Mutations in a minibinder for RsfS

The target is the ribosomal silencing factor RsfS from Planctomycetaceae.

Target sequence: MTNATQTRVSKTDGQVTAIRSEAVVQRALENACRIANVCDEYRGLDTVVLDLTQVTPLFDYFVVTTGKSRRQLHAIADHSDDAMRDVGSQRRSTSGYETEWVCQDYGDVVLHVFSPDARNLYDLENLWADAPRVDWQAAVNNA

Starting binder sequence: MSEEEVLEISREIHDIIMEMYMMVRRNGNKKGLKRVKKINKKFQESDDKLGVLKEAKAFMEELEAQ

Folding the sequences together gives this model.
Amino acid sequence: MTNATQTRVSKTDGQVTAIRSEAVVQRALENACRIANVCDEYRGLDTVVLDLTQVTPLFDYFVVTTGKSRRQLHAIADHSDDAMRDVGSQRRSTSGYETEWVCQDYGDVVLHVFSPDARNLYDLENLWADAPRVDWQAAVNNA
Amino acid sequence: MSEEEVLEISREIHDIIMEMYMMVRRNGNKKGLKRVKKINKKFQESDDKLGVLKEAKAFMEELEAQ
């Protein structure tokens, strides 16, 4: 068994029942809030943080936000990447950078930046309706 | 099954679910939307990831045949 990330381990194989360690989950939460703060700083609208830690082994948090223009979608994505790089979190992939739905995957956290029309069309939060929302502003303010 | 294999299967399931979700949202396919959400809930709750993968692939084939 490899425990290189200490996340994304599921109970499916029966040998590892690891719930993500509290420290790993806390770091993922800090990163999600860091990205949410960037979204707010660059005037992203309707920013939400979805807590996936109890619903899937693949990701800990989604950060979802809305940008009104392609320039703003790119600014949010680029500056989120800068902030994550500053804390040593390397981007695994980016998809849709030139589209109405930019997806930046960091492993533990995934940033979703939508245009308003794409936000409404796909309604990504509805697919994950059972995921609790994180009060990311309270977490950032108390840091 | 190793944890690496579980993660690989889970990523494949997730990718298929996301692709189906995009298709049913874009087409206004309400019946398909209900089915995709049901499959995603099974993905969240089931230890039988291979069964979920099989179900997701089968539904993707149904959607592609439309």

All structures and changes in binding here are computed predictions, not measurements.

Q: R11, on the binder's first helix, rests against target L58 and near the positively charged target R92. How should a variant with R to K at position 11 rank against the starting design?

A: Level with it in predicted binding, so the starting design remains the current lead. The pose shifts and lysine only grazes L58. Keeping the positive charge probably leaves any repulsion from R92 unrelieved.

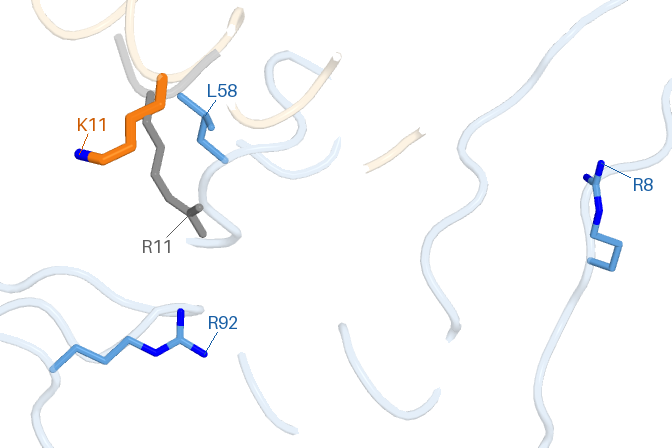
R to K at position 11 near target R8, L58 and R92, with the old side chain gray, the new one orange and target residues blue. Only one of the repeated predictions is pictured each time, with dashes for its possible hydrogen bonds; the text counts only contacts that most of the models share.

Q: Binder S10, on the first helix, touches target L58. Should I expect S to M at position 10 to leave binding intact, or change it?

A: Change it, for the better in the prediction, and this variant becomes the current lead. Methionine reaches target P57 as well as L58, and the pose shifts, bringing binder E3 against target T7, V9 and S10. A long, flexible, nonpolar chain likely covers this hydrophobic loop better than serine.

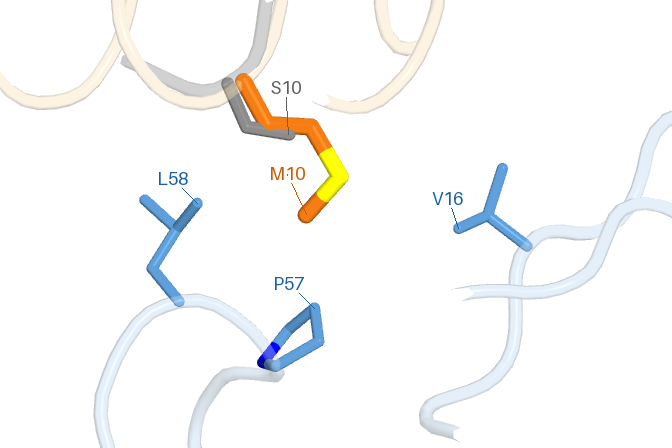
S to M at position 10, with target V16, P57 and L58.

Q: Further along that helix, binder M18 contacts target W101 and L127, and binder M22 contacts target W101 and Y122. Binder Y21 lies against target Y122 and L127 and hydrogen-bonds to the backbone of Y122 and D123. Does combining M to L at position 18, Y to E at position 21 and M to L at position 22 help or hurt?

A: It hurts predicted binding badly, and no reliable pose emerges. Putting a charge in place of a ring may spoil this hydrophobic patch, as may the branched leucines, but the effects cannot be separated.

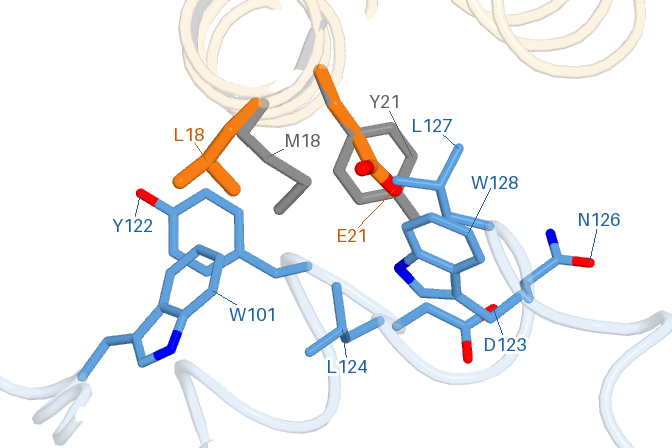
M to L at position 18 and Y to E at position 21, overlaid on the earlier pose, with target W101, Y122, D123 and L127.

Q: Binder V6, early in the first helix, touches target V16. How should V to N at position 6 rank against the current lead?

A: Below it in predicted binding. Asparagine finds no lasting partner, and binder E3 loses its hold on target T7, V9 and S10. A small hydrophobic contact may help pin down this end of the helix.

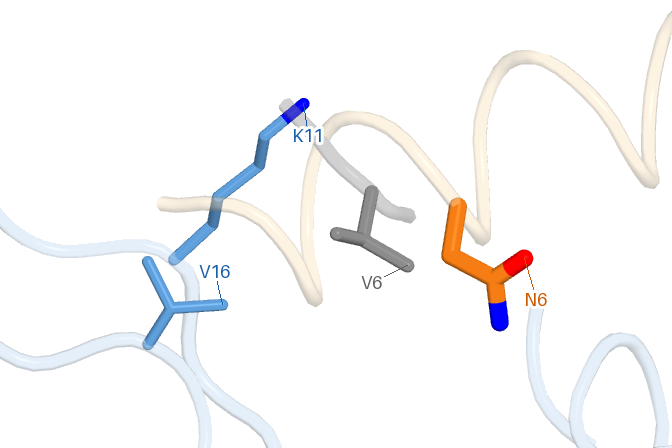
V to N at position 6, with target K11 and V16.

Q: Binder H14, midway along the first helix, nestles against target L58, F59 and W128. Should I expect H to A at position 14 to leave binding intact, or change it?

A: Change it, with a large predicted loss. Of those partners alanine keeps only F59, and binder M18 loses target L127. A methyl group probably leaves the site underfilled.

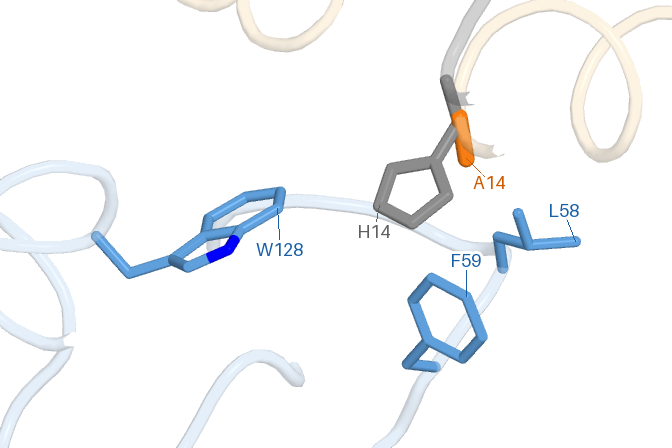
H to A at position 14, with target L58, F59 and W128.

Q: At the same site beside target L58, F59 and W128, does H to W at position 14 help or hurt?

A: It hurts predicted binding severely. Tryptophan keeps those partners and adds target F62, but binder M18 again loses target L127. The larger ring may disturb nearby packing, so touching more is not necessarily fitting better.

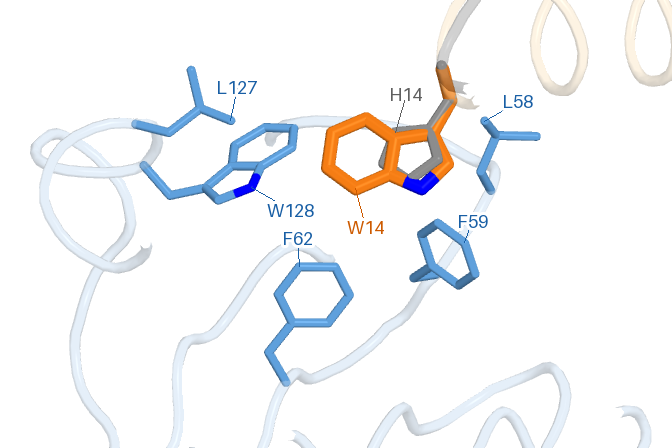
H to W at position 14, with target L58, F59, F62, L127 and W128.

Q: Binder M10 covers target P57 and L58. Where should M to H at position 10 rank against the current lead?

A: Below it in predicted binding. Histidine reaches the same residues, though binder E3 loses target T7 and S10. A rigid, polar ring probably suits this nonpolar surface less well than methionine.

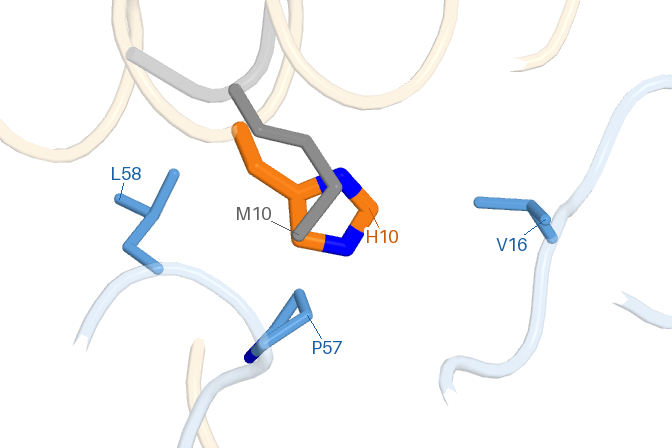
M to H at position 10, with target V16, P57 and L58.

Q: Binder K41, on the second helix, forms a salt bridge with target D130. Should I expect K to R at position 41 to leave binding intact?

A: No, the modelled binding worsens. Arginine makes no stable target contact, and the distant contacts of binder E3 also disappear. The bridge seems to depend on lysine's geometry as well as its charge.

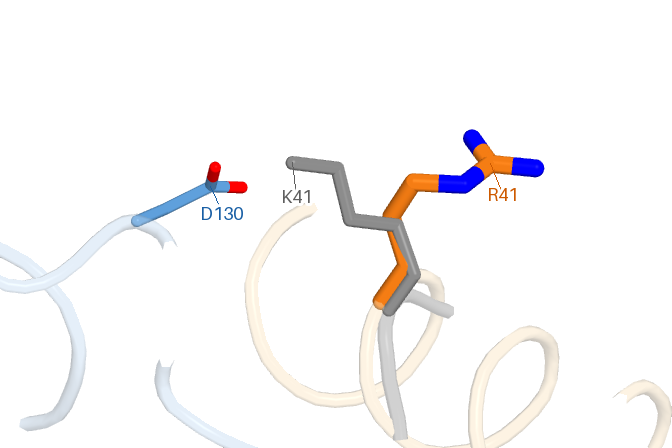
K to R at position 41, with target D130.

Q: Binder E3 touches target T7, V9 and S10, and binder H14 meets target L58, F59 and W128. Binder D47, in a loop, hydrogen-bonds to target Q15. Does combining E to W at position 3, H to K at position 14 and D to K at position 47 help or hurt?

A: It hurts predicted binding. The binder adopts a different pose, with K14 against target L127 and W128 and salt-bridged to target D130, while its W3 and K47 find no lasting partners. The new bridge apparently cannot offset the losses, though no single mutation can be blamed.

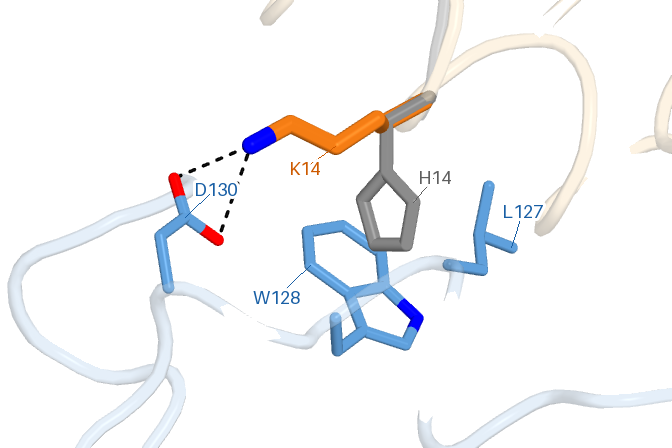
H to K at position 14, with the old binder overlaid on the new pose, near target L127, W128 and D130.

Q: With binder H14 seated against target L58, F59 and W128, how should H to M at position 14 rank against the current lead?

A: Below it in predicted binding. Methionine keeps L58 and W128 but misses F59. A flexible chain may be a poor substitute for a compact, flat ring among these aromatic residues.

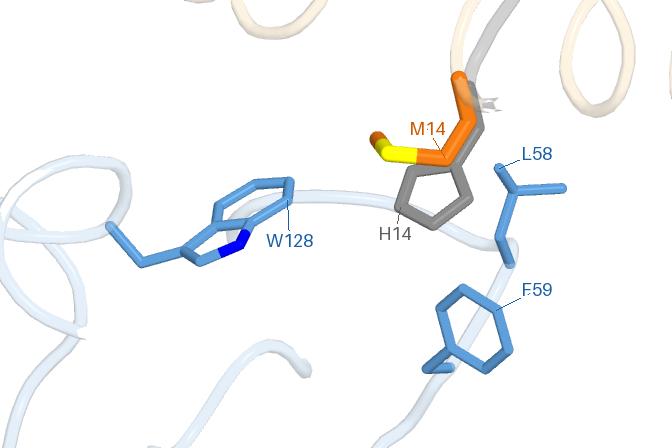
H to M at position 14, with target L58, F59 and W128.

Q: Binder N40, on the second helix, rests on target L127. Should I expect N to D at position 40 to leave binding intact, or change it?

A: Change it, much for the worse in the prediction. Aspartate only brushes L127, the bridge from binder K41 to target D130 breaks, and binder Q44 leaves target V55. The shape is nearly unchanged, so the likely cause is a negative charge beside a hydrophobic residue and near D130.

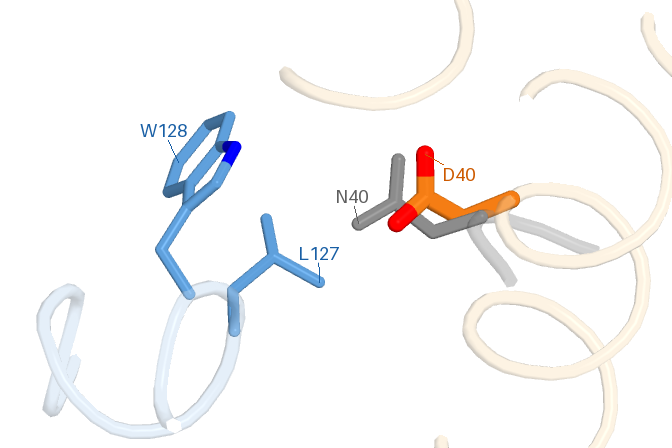
N to D at position 40, with target L127 and W128.

Q: Binder M22 lies against the rings of target W101 and Y122. Does M to Q at position 22 help or hurt?

A: It hurts predicted binding greatly, leaving no trustworthy pose. Glutamine is about as long as methionine but ends in a polar amide, which suggests these rings need a nonpolar partner.

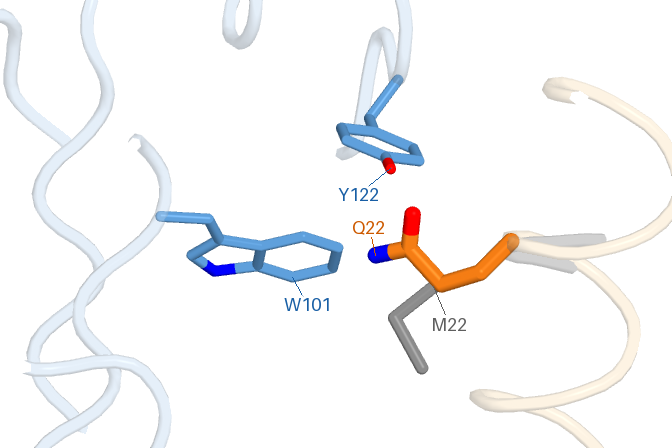
M to Q at position 22, overlaid on the earlier pose, with target W101 and Y122.

Q: Binder H14 contacts target L58, F59 and W128, binder R26 touches and hydrogen-bonds to target Y122, and binder N40 meets target L127. How should a variant with H to F at position 14, R to G at position 26 and N to A at position 40 rank?

A: Far below the current lead in predicted binding. Like tryptophan, phenylalanine adds target F62 while binder M18 loses target L127. Glycine hardly reaches Y122, and alanine only skims L127 and W128. Crowding at one site and lost contact at the others could all contribute.

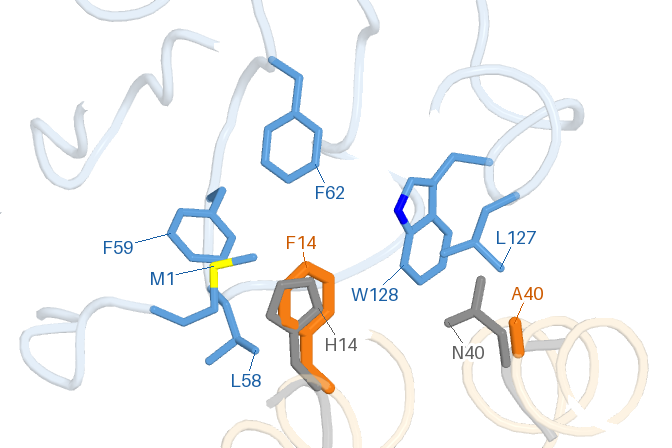
H to F at position 14 and N to A at position 40, with target L58, F59, F62, L127 and W128.

Q: Binder Y21 rests on target Y122 and L127 and hydrogen-bonds to the backbone of Y122 and D123. Should I expect Y to W at position 21 to leave binding intact, or change it?

A: Change it, for the better in the prediction, making this variant the current lead. Tryptophan keeps the backbone bond to Y122 and lies against target N126 and L127. Binder R25 gains a backbone bond to target N120 and contact with L121, though binder M18 loses L127. The broader ring may settle this region differently.

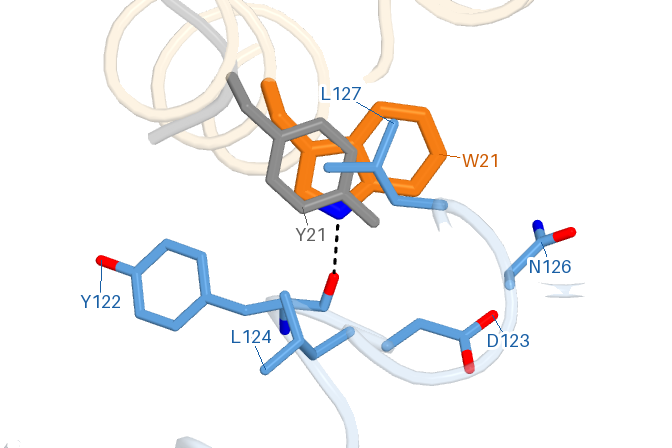
Y to W at position 21, with target Y122, D123, L124, N126 and L127.

Q: Binder R11 sits near target R92, binder I13 has no regular target partner, and binder F43, on the second helix, touches target L58. Does combining R to Q at position 11, I to T at position 13 and F to N at position 43 help or hurt?

A: It helps predicted binding, and all three mutations enter the current lead. Glutamine grazes target L58, F59 and R92, threonine stays clear, and asparagine just brushes L58. Binder L7 gains target P57. Removing the repulsion from R92 is plausible, since lysine at position 11 brought no gain, but no variant isolates that effect.

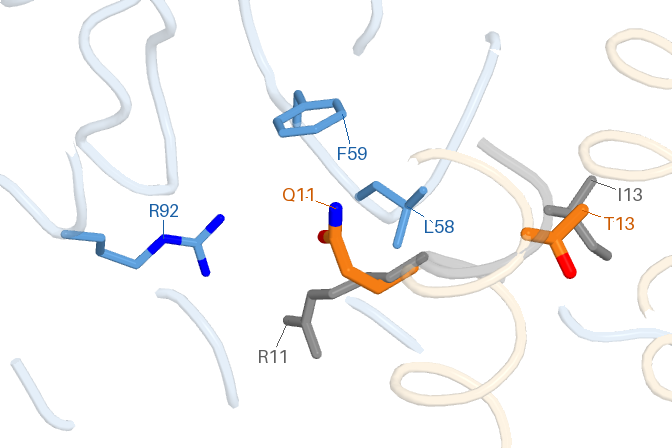
R to Q at position 11 and I to T at position 13, with target L58, F59 and R92.

Q: Binder W21 lies against target N126 and L127 and hydrogen-bonds to the backbone of Y122. How should W to Y at position 21 rank against the current lead?

A: About level in predicted binding, so tryptophan stays. Tyrosine regains its backbone bond to target D123, while binder R25 gives up its bond to target N120 and its packing against L121. These changes may offset each other, and tryptophan's earlier advantage may depend on the surrounding sequence.

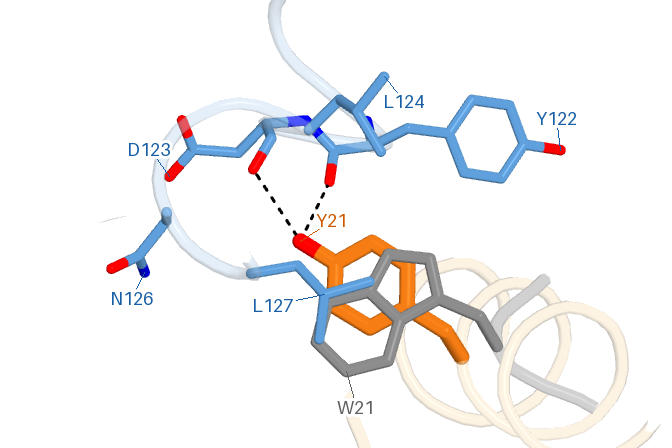
W to Y at position 21, with target Y122, D123, L124, N126 and L127.

Q: Binder D47, in the loop after the second helix, now touches target G14. Should I expect D to T at position 47 to leave binding intact, or change it?

A: Leave it intact, by the prediction, and the current lead keeps aspartate. Threonine touches the neighboring target Q15 instead, suggesting that this edge contact does not need a charge.

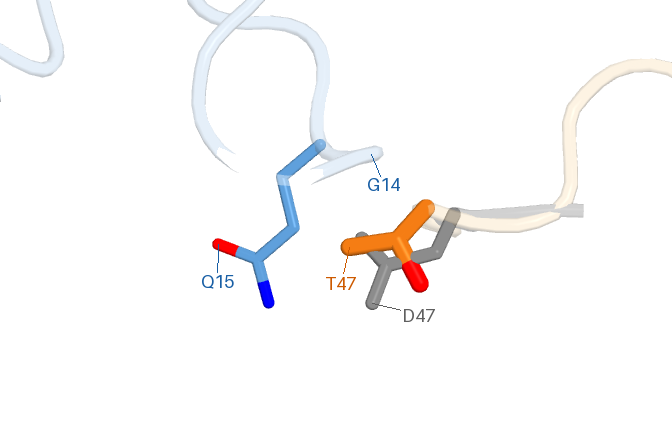
D to T at position 47, with target G14 and Q15.

Q: Binder H14 still sits against target L58, F59 and W128. Does H to L at position 14 help or hurt?

A: It hurts predicted binding. Leucine keeps the same partners, while binder R26 loses its packing against target Y122 and binder Q44 moves from target V55 to T56. The local contacts do not explain the loss, though histidine's flat shape or polarity may matter.

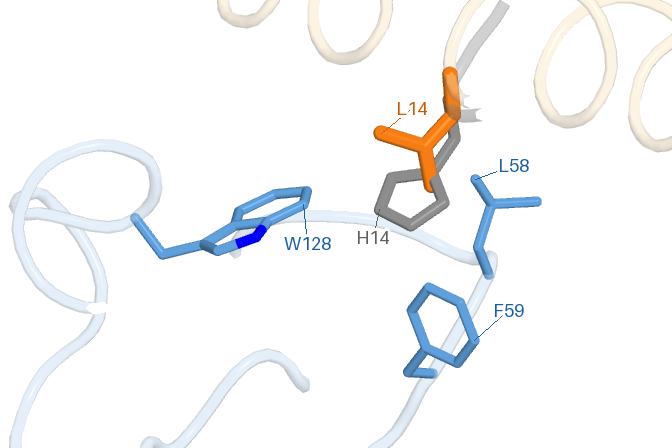
H to L at position 14, with target L58, F59 and W128.

Q: Binder N40 now touches target L127 and W128. How should N to H at position 40 rank against the current lead?

A: Level with it in predicted binding, so asparagine stays. Histidine keeps both contacts and hydrogen-bonds to the L127 backbone, but binder M18, W21 and Q44 lose target L124, N126 and V55, respectively. Together with the aspartate result, this suggests the site accepts neutral polar side chains.

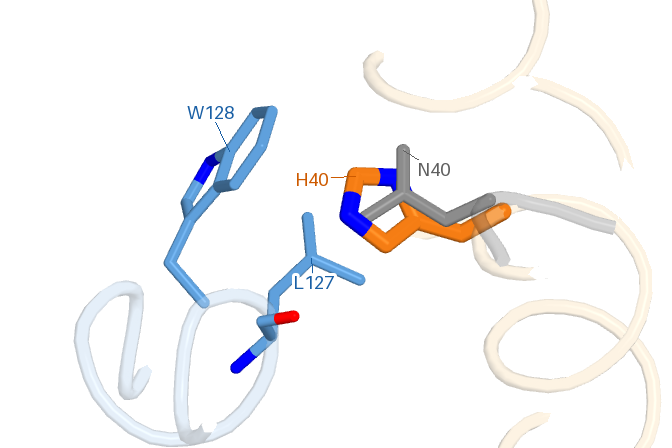
N to H at position 40, with target L127 and W128.

The best design overall carries S to M at position 10, R to Q at position 11, I to T at position 13, Y to W at position 21 and F to N at position 43. Its interface is modelled with confidence, and it is predicted to bind far better than the starting design.

Final binder sequence: MSEEEVLEIMQETHDIIMEMWMMVRRNGNKKGLKRVKKINKKNQESDDKLGVLKEAKAFMEELEAQ

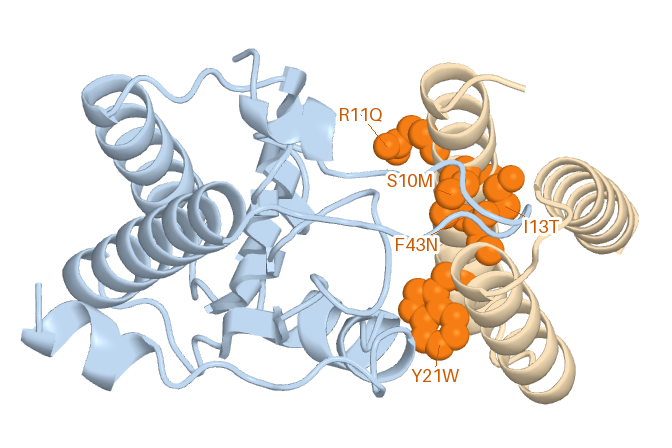
The final complex, with the target pale blue, the binder pale orange and side chains that differ from the start as orange spheres.

For this target, the predictions favor nonpolar side chains along the binder's first helix: valine at position 6 against target V16, methionine at 10 over target P57 and L58, and methionines at 18 and 22 beside target W101, although 18 is never varied alone. Binder position 21 wants an aromatic ring that can hydrogen-bond to the backbone of target Y122, with binder R25 and R26 supporting that region. At binder position 14, against target L58, F59 and W128, histidine outranks every replacement tried.

On the second helix, the predictions favor asparagine or histidine at position 40 and lysine at 41, paired with target D130. A neutral residue at binder position 11 may suit the approach to target R92. They argue against polar replacements at binder positions 6, 10 and 22, a much smaller or larger side chain at 14, a negative charge at 40 and arginine at 41.